Q: The site includes a leucine at the very tip of the target's tail. The target is the sulfur carrier protein ThiS from Lachnospiraceae: MVTVNGKYLDVAGQNLAAFLEESGYKPVRIVVEINEEIIPRETYADITFNDGDCVEVVSFMGGGAL

The starting binder is an antibody Fv: VH: QVQLVQSGAEVKKPGSSVKVSCKASGYTLNWDALEWVRQAPGQGLEWMGIILPIYGEIDYNQRFKGRVTITADESTSTAYMELSSLRSEDTAVYYCARRAGLRSRRLDLWGQGTLVTVSS VL: DIVMTQTPLSLSVTPGQPASISCRSSQSLVNSYGYNYLHWYLQKPGQSPQLLIYEASKRASGVPDRFSGSGSGTDFTLKISRVEAEDVGVYYCMQSFTSTRTFGQGTKLEIK

Here is the predicted structure of the unmutated complex.
């Protein structure tokens, strides 16, 4: 199981870029952090979720705090 | 070793500006958020703002917006805070601190502080 | 801005005795998943602040287990089970729930 913004999702083994697109996120409008490490936008397509990952996605359009 | 090293103490006249630097050592600044906090003599802590260097995203305490400019140079792993139109009440120790975690936003690493004295 | 109120503002403790510091916020700091955006810092004399407790109850790396944090929502407590001379300094709570972070006024701990 992977936690995304505090919610458990069965997405282990999925590609990060694909997950973000499927979820309706626009990469230029978000910051992604996995296990307290910020993920550079250019590497989204190279990242696969691991079981136990803690993922935070913050949208600038949503008024999220940095 | 991981640390934040700030520039040295400064004495400034009212109406001038000061630019304090904060250099990250032992880790890559451009992927971590950096926050600025000040402490007037004998007083508590006051948050000034945050920068996320990788995207240049910045947020300021509304109290300082217009006088504070926060920047970063990723190539040198150095962040800067510039405070303009200095007044005597701006006399303080200025800290940079690393924000850990997009969720918790805790300040887990602090620079040594930079004393800025504003006097005529 | 979220107002953070600490009590007491000053505390004088005999070595070996417990200490307790309260921090109250003007609005809730807990999210829907139970995460508390409340942290504690110690500023020892002549030093920068250092992180003690994060997310209300988690000890930062290297912090002795005599320090503990508790509380949720608006009321938080930092406890020291047995005060030692190295614990002197000013304790601050900080909220990170909103973009503008705010600190409590500080609690000065002294040895008597």
């Amino acid at each position: 199981m992977v936690t995304v913004n505090g919610k458990y999702l069965d997405v282990a083994g999925q590609n990060l870029a694909a997950f973000l697109e499927e979820s309706g996120y626009k990469p230029v409008r978000i910051v992604v952090e996995i296990n307290e490490e910020i993920i550079p936008r250019e590497t989204y397509a190279d990242i696969t979720f691991n079981d136990g990952d803690c993922v935070e996605v913050v949208s600038f359009m949503g008024g999220g705090a940095l | 070793q991981v640390q934040l090293v700030q520039s040295g103490a400064e004495v400034k006249k009212p109406g001038s500006s000061v630019k304090v630097s904060c250099k990250a050592s032992g880790y890559t600044l451009n992927w971590d958020a950096l926050e600025w906090v000040r402490q007037a003599p004998g007083q508590g802590l006051e948050w000034m703002g945050i920068i996320l260097p990788i995207y240049g995203e910045i947020d300021y305490n509304q109290r300082f917006k217009g006088r504070v400019t926060i920047t970063a140079d990723e190539s040198t792993s150095t962040a800067y805070m510039e405070l303009s139109s200095l007044r005597s009440e701006d006399t303080a120790v200025y800290y940079c601190a690393r924000r850990a975690g997009l969720r918790s936003r805790r300040l887990d690493l602090w620079g040594q502080g930079t004393l800025v004295t504003v006097s005529s | 801005d979220i107002v953070m109120t600490q009590t007491p503002l000053s505390l004088s403790v005999t070595p070996g005795q417990p200490a307790s510091i309260s921090c109250r916020s003007s609005q809730s700091l807990v999210n829907s998943y139970g995460y508390n955006y409340l942290h504690w810092y110690l500023q020892k004399p002549g030093q920068s602040p250092q992180l003690l407790i994060y997310e209300a109850s988690k000890r930062a790396s290297g912090v002795p287990d005599r320090f503990s944090g508790s509380g949720s929502g608006t009321d938080f407590t930092l406890k020291i089970s047995r005060v030692e001379a190295e614990d002197v300094g000013v304790y601050y709570c900080m909220q990170s729930f909103t973009s503008t972070r705010t600190f409590g006024q500080g609690t000065k701990l002294e040895i008597k």

How should I read what follows?

A: Every structure and effect comes from a predictive model, with no binding measurements behind it. Numbering is sequential along each chain. Antibody residues are marked heavy or light; all other numbered residues belong to the target. Each step edits the parent, the best design so far.

Q: Heavy Leu52 rests against Val31 and Ile38. Is binding lost with heavy p.Leu52Phe?

A: Yes, predicted binding declines, so the parent stays. No reliable pose emerges, but the rigid ring may be too bulky for a space that accommodates leucine.

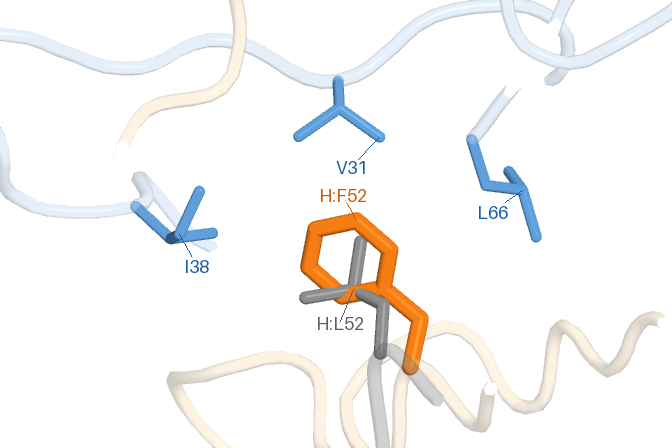
Heavy p.Leu52Phe beside Val31, Ile38 and Leu66, with the old side chain gray, the new one orange and target residues blue. These views use one predicted model apiece and draw its polar contacts as dashes; the text follows the consensus of the predictions, so the two can differ.

Q: Heavy Trp31 touches Pro40, and heavy Ile54 touches Ile38 and Pro40. Heavy Tyr55 lies against Val31 and Arg41, hydrogen-bonding to the Ile39 and Arg41 backbone. Say whether heavy p.Trp31Val/p.Ile54Val/p.Tyr55Trp hurts or helps binding.

A: It hurts in the prediction and is dropped. The pose is uncertain. Losing the tyrosine's hydrogen bonds could matter, though no single edit can be blamed.

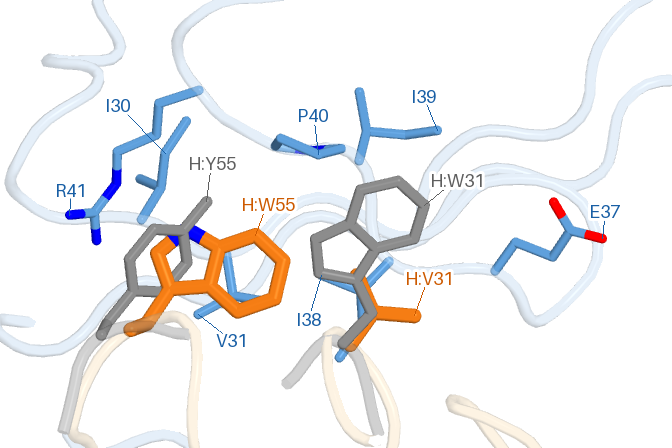
Heavy p.Trp31Val/p.Tyr55Trp overlaid on the parent's pose, near Val31, Pro40 and Arg41.

Q: Besides those heavy Ile54 contacts, heavy Glu57 meets Phe60, while heavy Arg99 salt-bridges Glu33 and touches Leu66. Sort heavy p.Ile54Trp/p.Glu57Leu/p.Arg99Ser into stronger binder, weaker binder or no change.

A: Weaker binder, as modelled, so the parent stands. Without a dependable pose, crowding by tryptophan is only one possible cause.

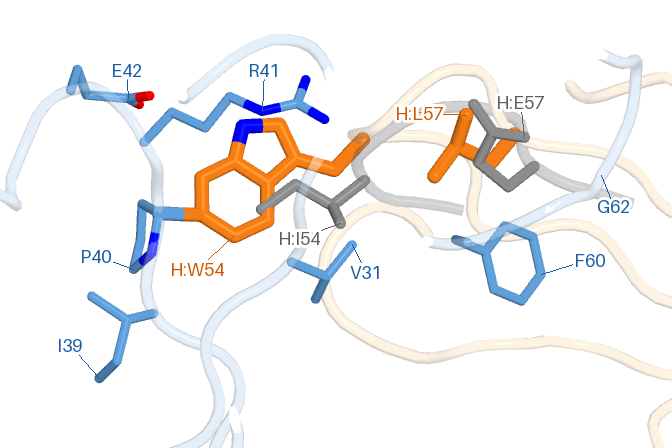
Heavy p.Ile54Trp/p.Glu57Leu near Pro40, Arg41 and Phe60.

Q: Light Tyr33 lies along Asn5, Gly6 and Lys7. Should I expect light p.Tyr33Leu to leave binding intact, or change it?

A: Expect it to stay intact. Leucine touches only Gly6, suggesting that the ring's broader contact adds little. The edit is not kept.

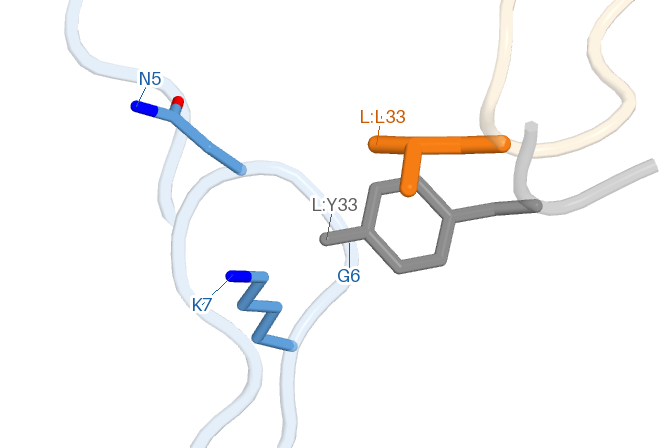
Light p.Tyr33Leu beside Asn5, Gly6 and Lys7.

Q: In CDR-H3, heavy Leu102 sits among Val31, Glu33, Glu56 and Val58, its backbone hydrogen-bonded to Glu33. Heavy Arg103 touches Glu56. Does heavy p.Leu102Val/p.Arg103Gly strengthen binding?

A: No, predicted binding gets weaker, and both edits are dropped. The model cannot place this variant reliably. Valine may reach the target's strands poorly, or glycine may loosen the loop.

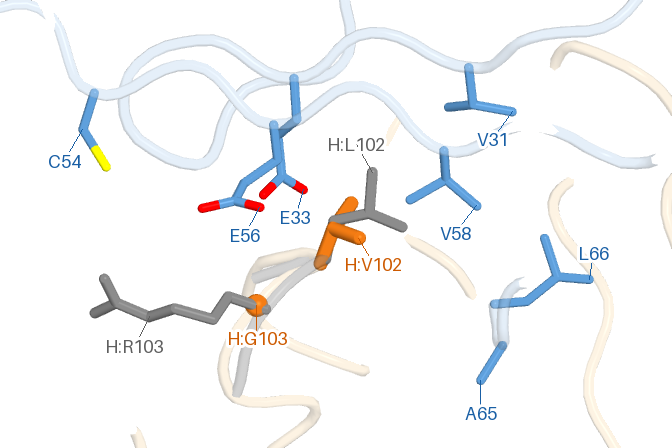
Heavy p.Leu102Val/p.Arg103Gly overlaid on the parent's pose, near Val31, Glu33, Glu56 and Val58.

Q: Heavy Asn30 and heavy Asp32 have no lasting target contact, and light Tyr33 still lines the Asn5 loop. Is binding lost with heavy p.Asn30Met/p.Asp32Lys plus light p.Tyr33Asn?

A: No, a gain is predicted, and this becomes the parent. Heavy Lys32 hydrogen-bonds to the Glu36 backbone and light Asn33 to the Asn5 backbone. Heavy Met30 finds no steady partner, and heavy Arg99 loses its salt bridge. Replacing a negative charge with a positive one beside Glu36 and Glu37 plausibly helps, but the credit belongs to the group.

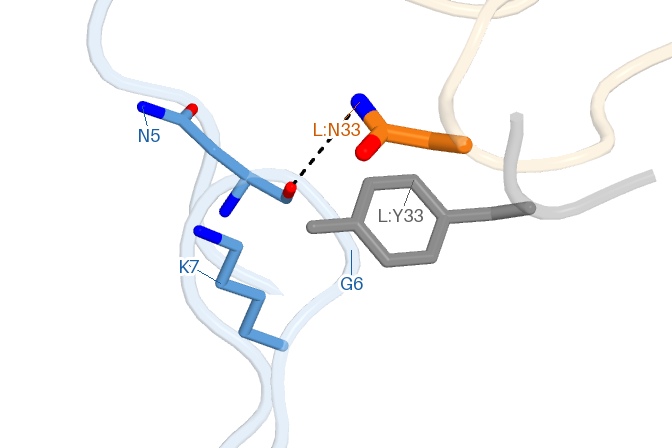
Light p.Tyr33Asn beside Asn5, Gly6 and Lys7.

Q: Heavy Arg106 forms a salt bridge with Glu36. Say whether heavy p.Arg106Glu hurts or helps.

A: It hurts predicted binding badly, so arginine stays. No trustworthy pose remains, probably because the charge reversal turns attraction to Glu36 into repulsion.

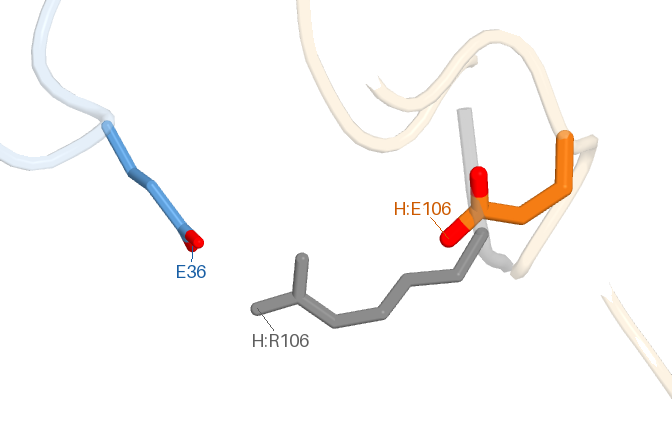
Heavy p.Arg106Glu beside Glu36.

Q: Light Tyr35 hydrogen-bonds to the Gly6 backbone. Which bin takes light p.Tyr35Asn: stronger, weaker or no change?

A: No change is predicted, and the parent stays. The shorter asparagine makes no lasting contact, so that hydrogen bond appears dispensable.

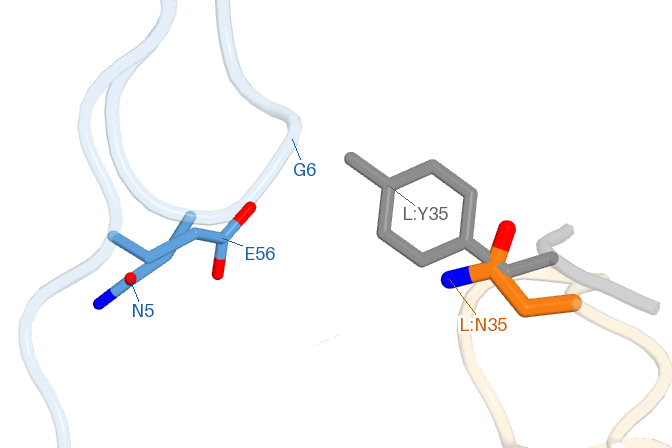
Light p.Tyr35Asn near Asn5, Gly6 and Glu56.

Q: Heavy Gly101 grazes Glu33, and light Arg101 hydrogen-bonds to the Leu66 backbone. Should I expect heavy p.Gly101Lys plus light p.Arg101Lys to leave binding intact, or change it?

A: Intact, by the prediction, and neither is kept. Light Lys101 preserves the hydrogen bond, and heavy Lys101 adds a salt bridge to Glu56. The cost of stripping water from those charges may cancel their attraction.

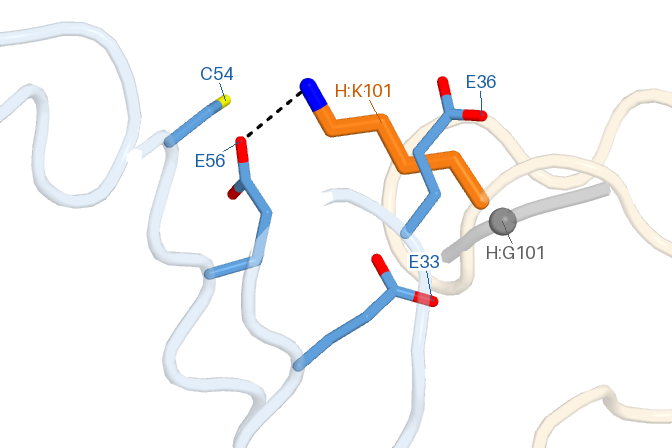
Heavy p.Gly101Lys near Glu33, Glu36 and Glu56.

Q: Heavy Trp31 now leans on Ile38 and Pro40. Does heavy p.Trp31Ser strengthen binding?

A: Yes, it strengthens modelled binding and joins the parent. Serine hydrogen-bonds to Glu37, and its backbone pairs with that of Ile38, while heavy Ile54 gains contact with Ile38 and Pro40. Removing the large ring probably lets the antibody settle against this target loop.

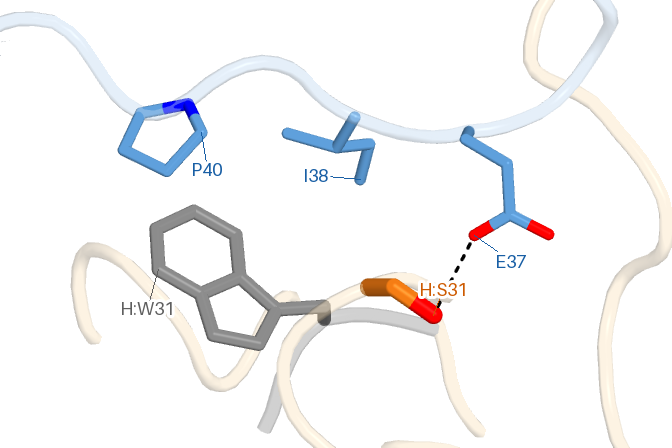
Heavy p.Trp31Ser beside Glu37, Ile38 and Pro40.

Q: Heavy Leu102 currently contacts Val31, Glu33 and Val58. Is binding lost with heavy p.Leu102Phe?

A: No, predicted binding improves, giving a new parent. Phenylalanine keeps those contacts and the backbone hydrogen bond, and also reaches Glu56 and Leu66. Heavy Arg99 regains its bridge to Glu33. The ring likely fills the space between the target's strands and tail more fully.

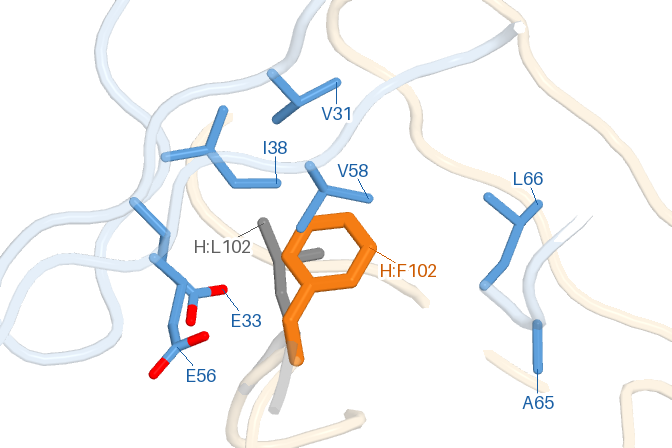
Heavy p.Leu102Phe among Val31, Glu33, Glu56, Val58 and Leu66.

Q: Heavy Tyr55 touches Val31, Arg41 and Phe60 and hydrogen-bonds to the Arg41 backbone. Heavy Ala100 brushes Glu36, the salt-bridge partner of heavy Arg106. Say whether heavy p.Tyr55Phe/p.Ala100His/p.Arg106Lys hurts or helps.

A: It hurts greatly in the model and is discarded. Histidine hydrogen-bonds to Glu36, but lysine scarcely reaches that residue, and phenylalanine packs without the hydroxyl needed to bond to Arg41. Either lost polar contact could explain the drop, as could crowding by histidine.

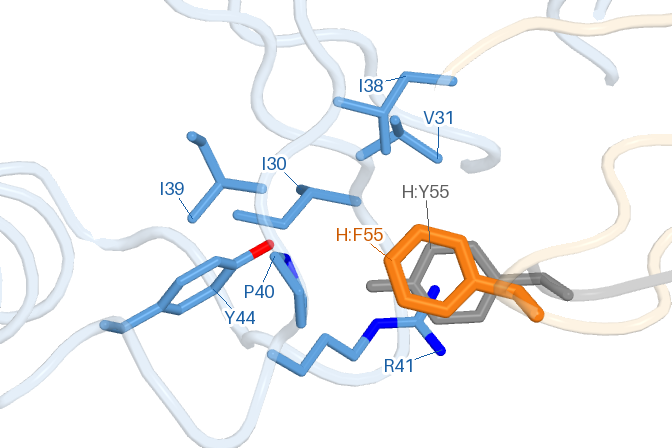
Heavy p.Tyr55Phe near Val31, Ile38 and Arg41.

Q: Heavy Tyr55 and heavy Phe102 retain their contacts, then, and heavy Arg103 touches Glu56. Sort heavy p.Tyr55Arg/p.Phe102Leu/p.Arg103Lys into stronger, weaker or no change.

A: Weaker, as computed, so the parent holds. Heavy Arg55 loses the hydrogen bond and puts positive charge near Arg41. Heavy Leu102 gives up Glu56 and Leu66, while heavy Lys103 still meets Glu56. Repulsion and poorer filling may both contribute.

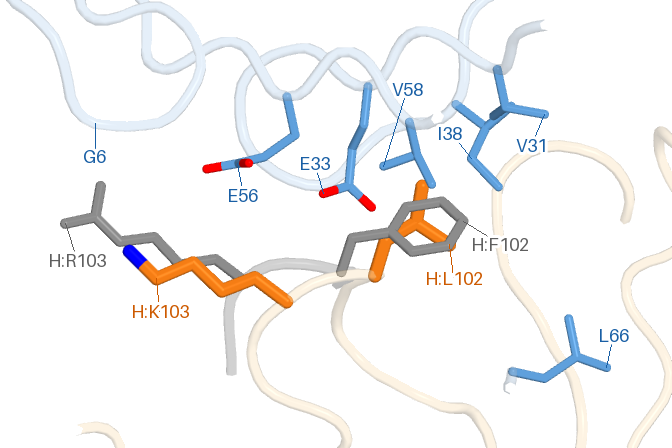
Heavy p.Phe102Leu/p.Arg103Lys near Glu33, Glu56, Val58 and Leu66.

Q: Heavy Ala100 skims Glu36, and heavy Arg105 rests on Ala65. Should I expect heavy p.Ala100Asp/p.Arg105Ile to leave binding intact, or change it?

A: Expect a large change for the worse; neither edit is kept. The pose is unresolved, but adding an acid and removing a base probably suits this glutamate-rich surface poorly.

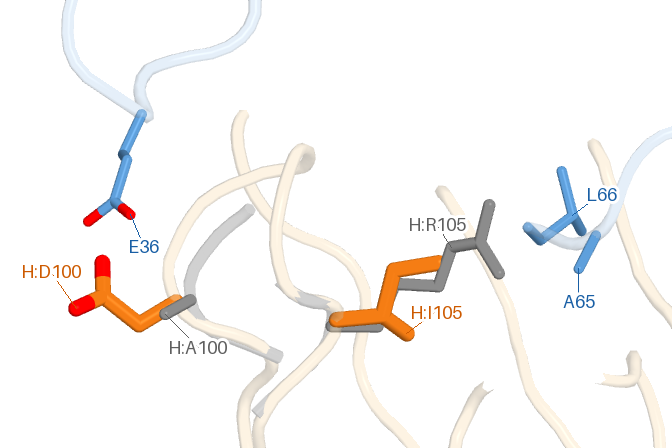
Heavy p.Ala100Asp/p.Arg105Ile overlaid on the parent's pose, near Glu36, Ala65 and Leu66.

Q: Heavy Met30 only grazes Ile38, and heavy Glu57 lies against Phe60. Does heavy p.Met30Asn/p.Glu57Ile strengthen binding?

A: Yes, predicted binding strengthens, and both edits enter the parent. The restored asparagine still grazes Ile38, while isoleucine touches both Phe60 and Leu66. A nonpolar side chain likely suits those neighbours better than a charged one, although its effect is not isolated.

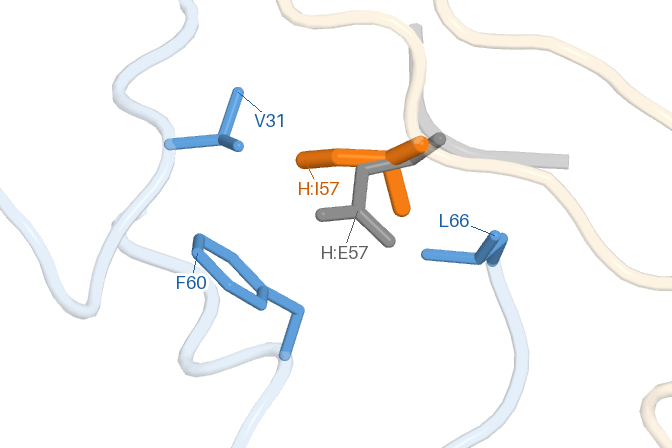
Heavy p.Glu57Ile beside Val31, Phe60 and Leu66.

Q: Heavy Arg99 bridges to Glu33 and touches Leu66, and light Ser99 brushes Gly64 and Ala65. Is binding lost with heavy p.Arg99Gln plus light p.Ser99Gly?

A: No, it's preserved in the model, and the parent stays. The salt bridge and some packing around Leu66 disappear, while heavy Arg105 gains a hydrogen bond to the Leu66 backbone. The contacts don't clearly explain why the losses cost so little.

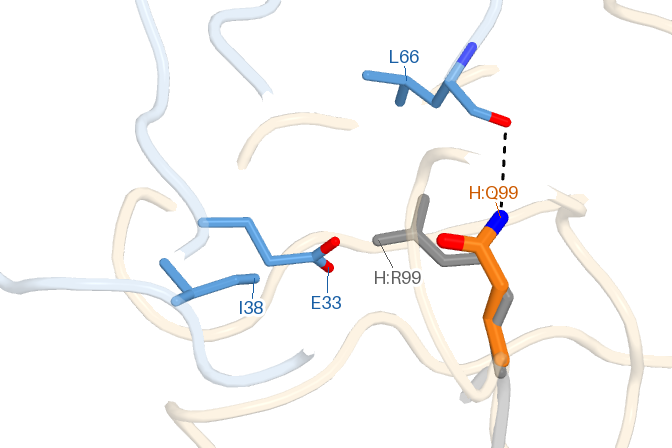
Heavy p.Arg99Gln near Glu33, Ile38 and Leu66.

Q: Heavy Phe102 spans Val31, Glu33, Glu56, Val58 and Leu66. Say whether heavy p.Phe102Ile hurts or helps.

A: Neither, by the prediction, so phenylalanine remains. Isoleucine loses Val31 but keeps the rest, including the backbone hydrogen bond. Fit seems to matter more than aromaticity, since both residues reach Glu56 and Leu66 together, which leucine does not.

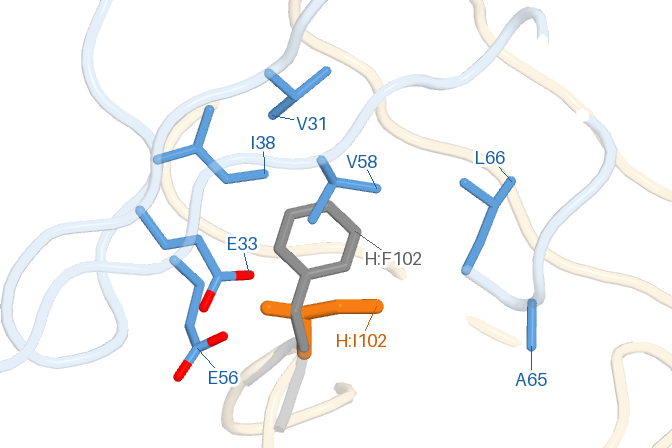
Heavy p.Phe102Ile among Val31, Glu33, Glu56, Val58 and Leu66.

Q: Heavy Lys32 hydrogen-bonds to the Glu36 backbone. Sort heavy p.Lys32Arg into stronger, weaker or no change.

A: No change is predicted, and lysine stays. Arginine keeps the bond and also lies against Glu36, while heavy Phe102 loses some packing. Either positive side chain seems able to serve here.

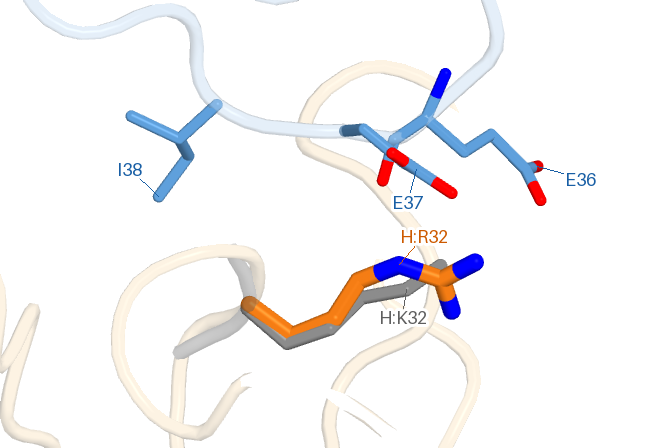
Heavy p.Lys32Arg beside Glu36, Glu37 and Ile38.

Q: Which design comes out best overall?

A: The one carrying heavy p.Trp31Ser/p.Asp32Lys/p.Glu57Ile/p.Leu102Phe and light p.Tyr33Asn. Its interface is confidently modelled, and it is predicted to bind far better than the start: VH: QVQLVQSGAEVKKPGSSVKVSCKASGYTLNSKALEWVRQAPGQGLEWMGIILPIYGIIDYNQRFKGRVTITADESTSTAYMELSSLRSEDTAVYYCARRAGFRSRRLDLWGQGTLVTVSS VL: DIVMTQTPLSLSVTPGQPASISCRSSQSLVNSNGYNYLHWYLQKPGQSPQLLIYEASKRASGVPDRFSGSGSGTDFTLKISRVEAEDVGVYYCMQSFTSTRTFGQGTKLEIK

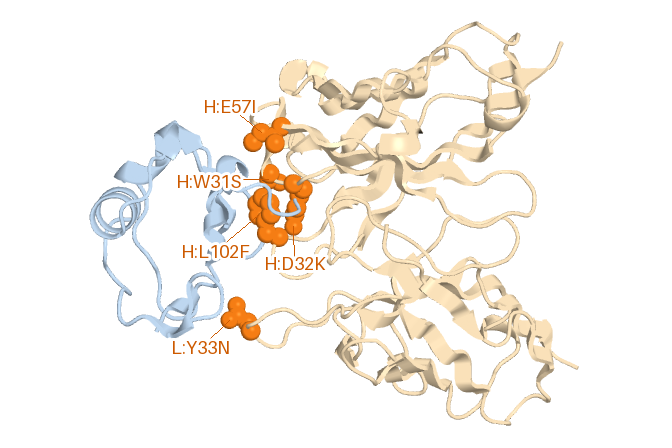
The whole final complex, target pale blue and binder pale orange, with side chains that differ from the start as orange spheres.

Q: What does this target want from a binder?

A: The predictions favor well-fitted nonpolar side chains over Val31, Ile38, Val58, Phe60 and Leu66: phenylalanine or isoleucine at heavy 102, leucine at heavy 52, and probably isoleucine at heavy 54 and 57. Along the loop from Glu37 to Arg41, they favor a small serine at heavy 31 and apparently tyrosine at heavy 55, both hydrogen-bonded to the target's backbone, though that tyrosine is only ever replaced alongside other edits.

Near Glu36 they favor positive charge, most clearly heavy Arg106, with lysine or arginine at heavy 32. The light chain's contacts look more tolerant, and salt bridges to Glu33 and Glu56 appear optional. The predictions argue against bulky rings at heavy 31 and 52, against trimming heavy 102 and 103 together, and especially against acidic side chains facing Glu36.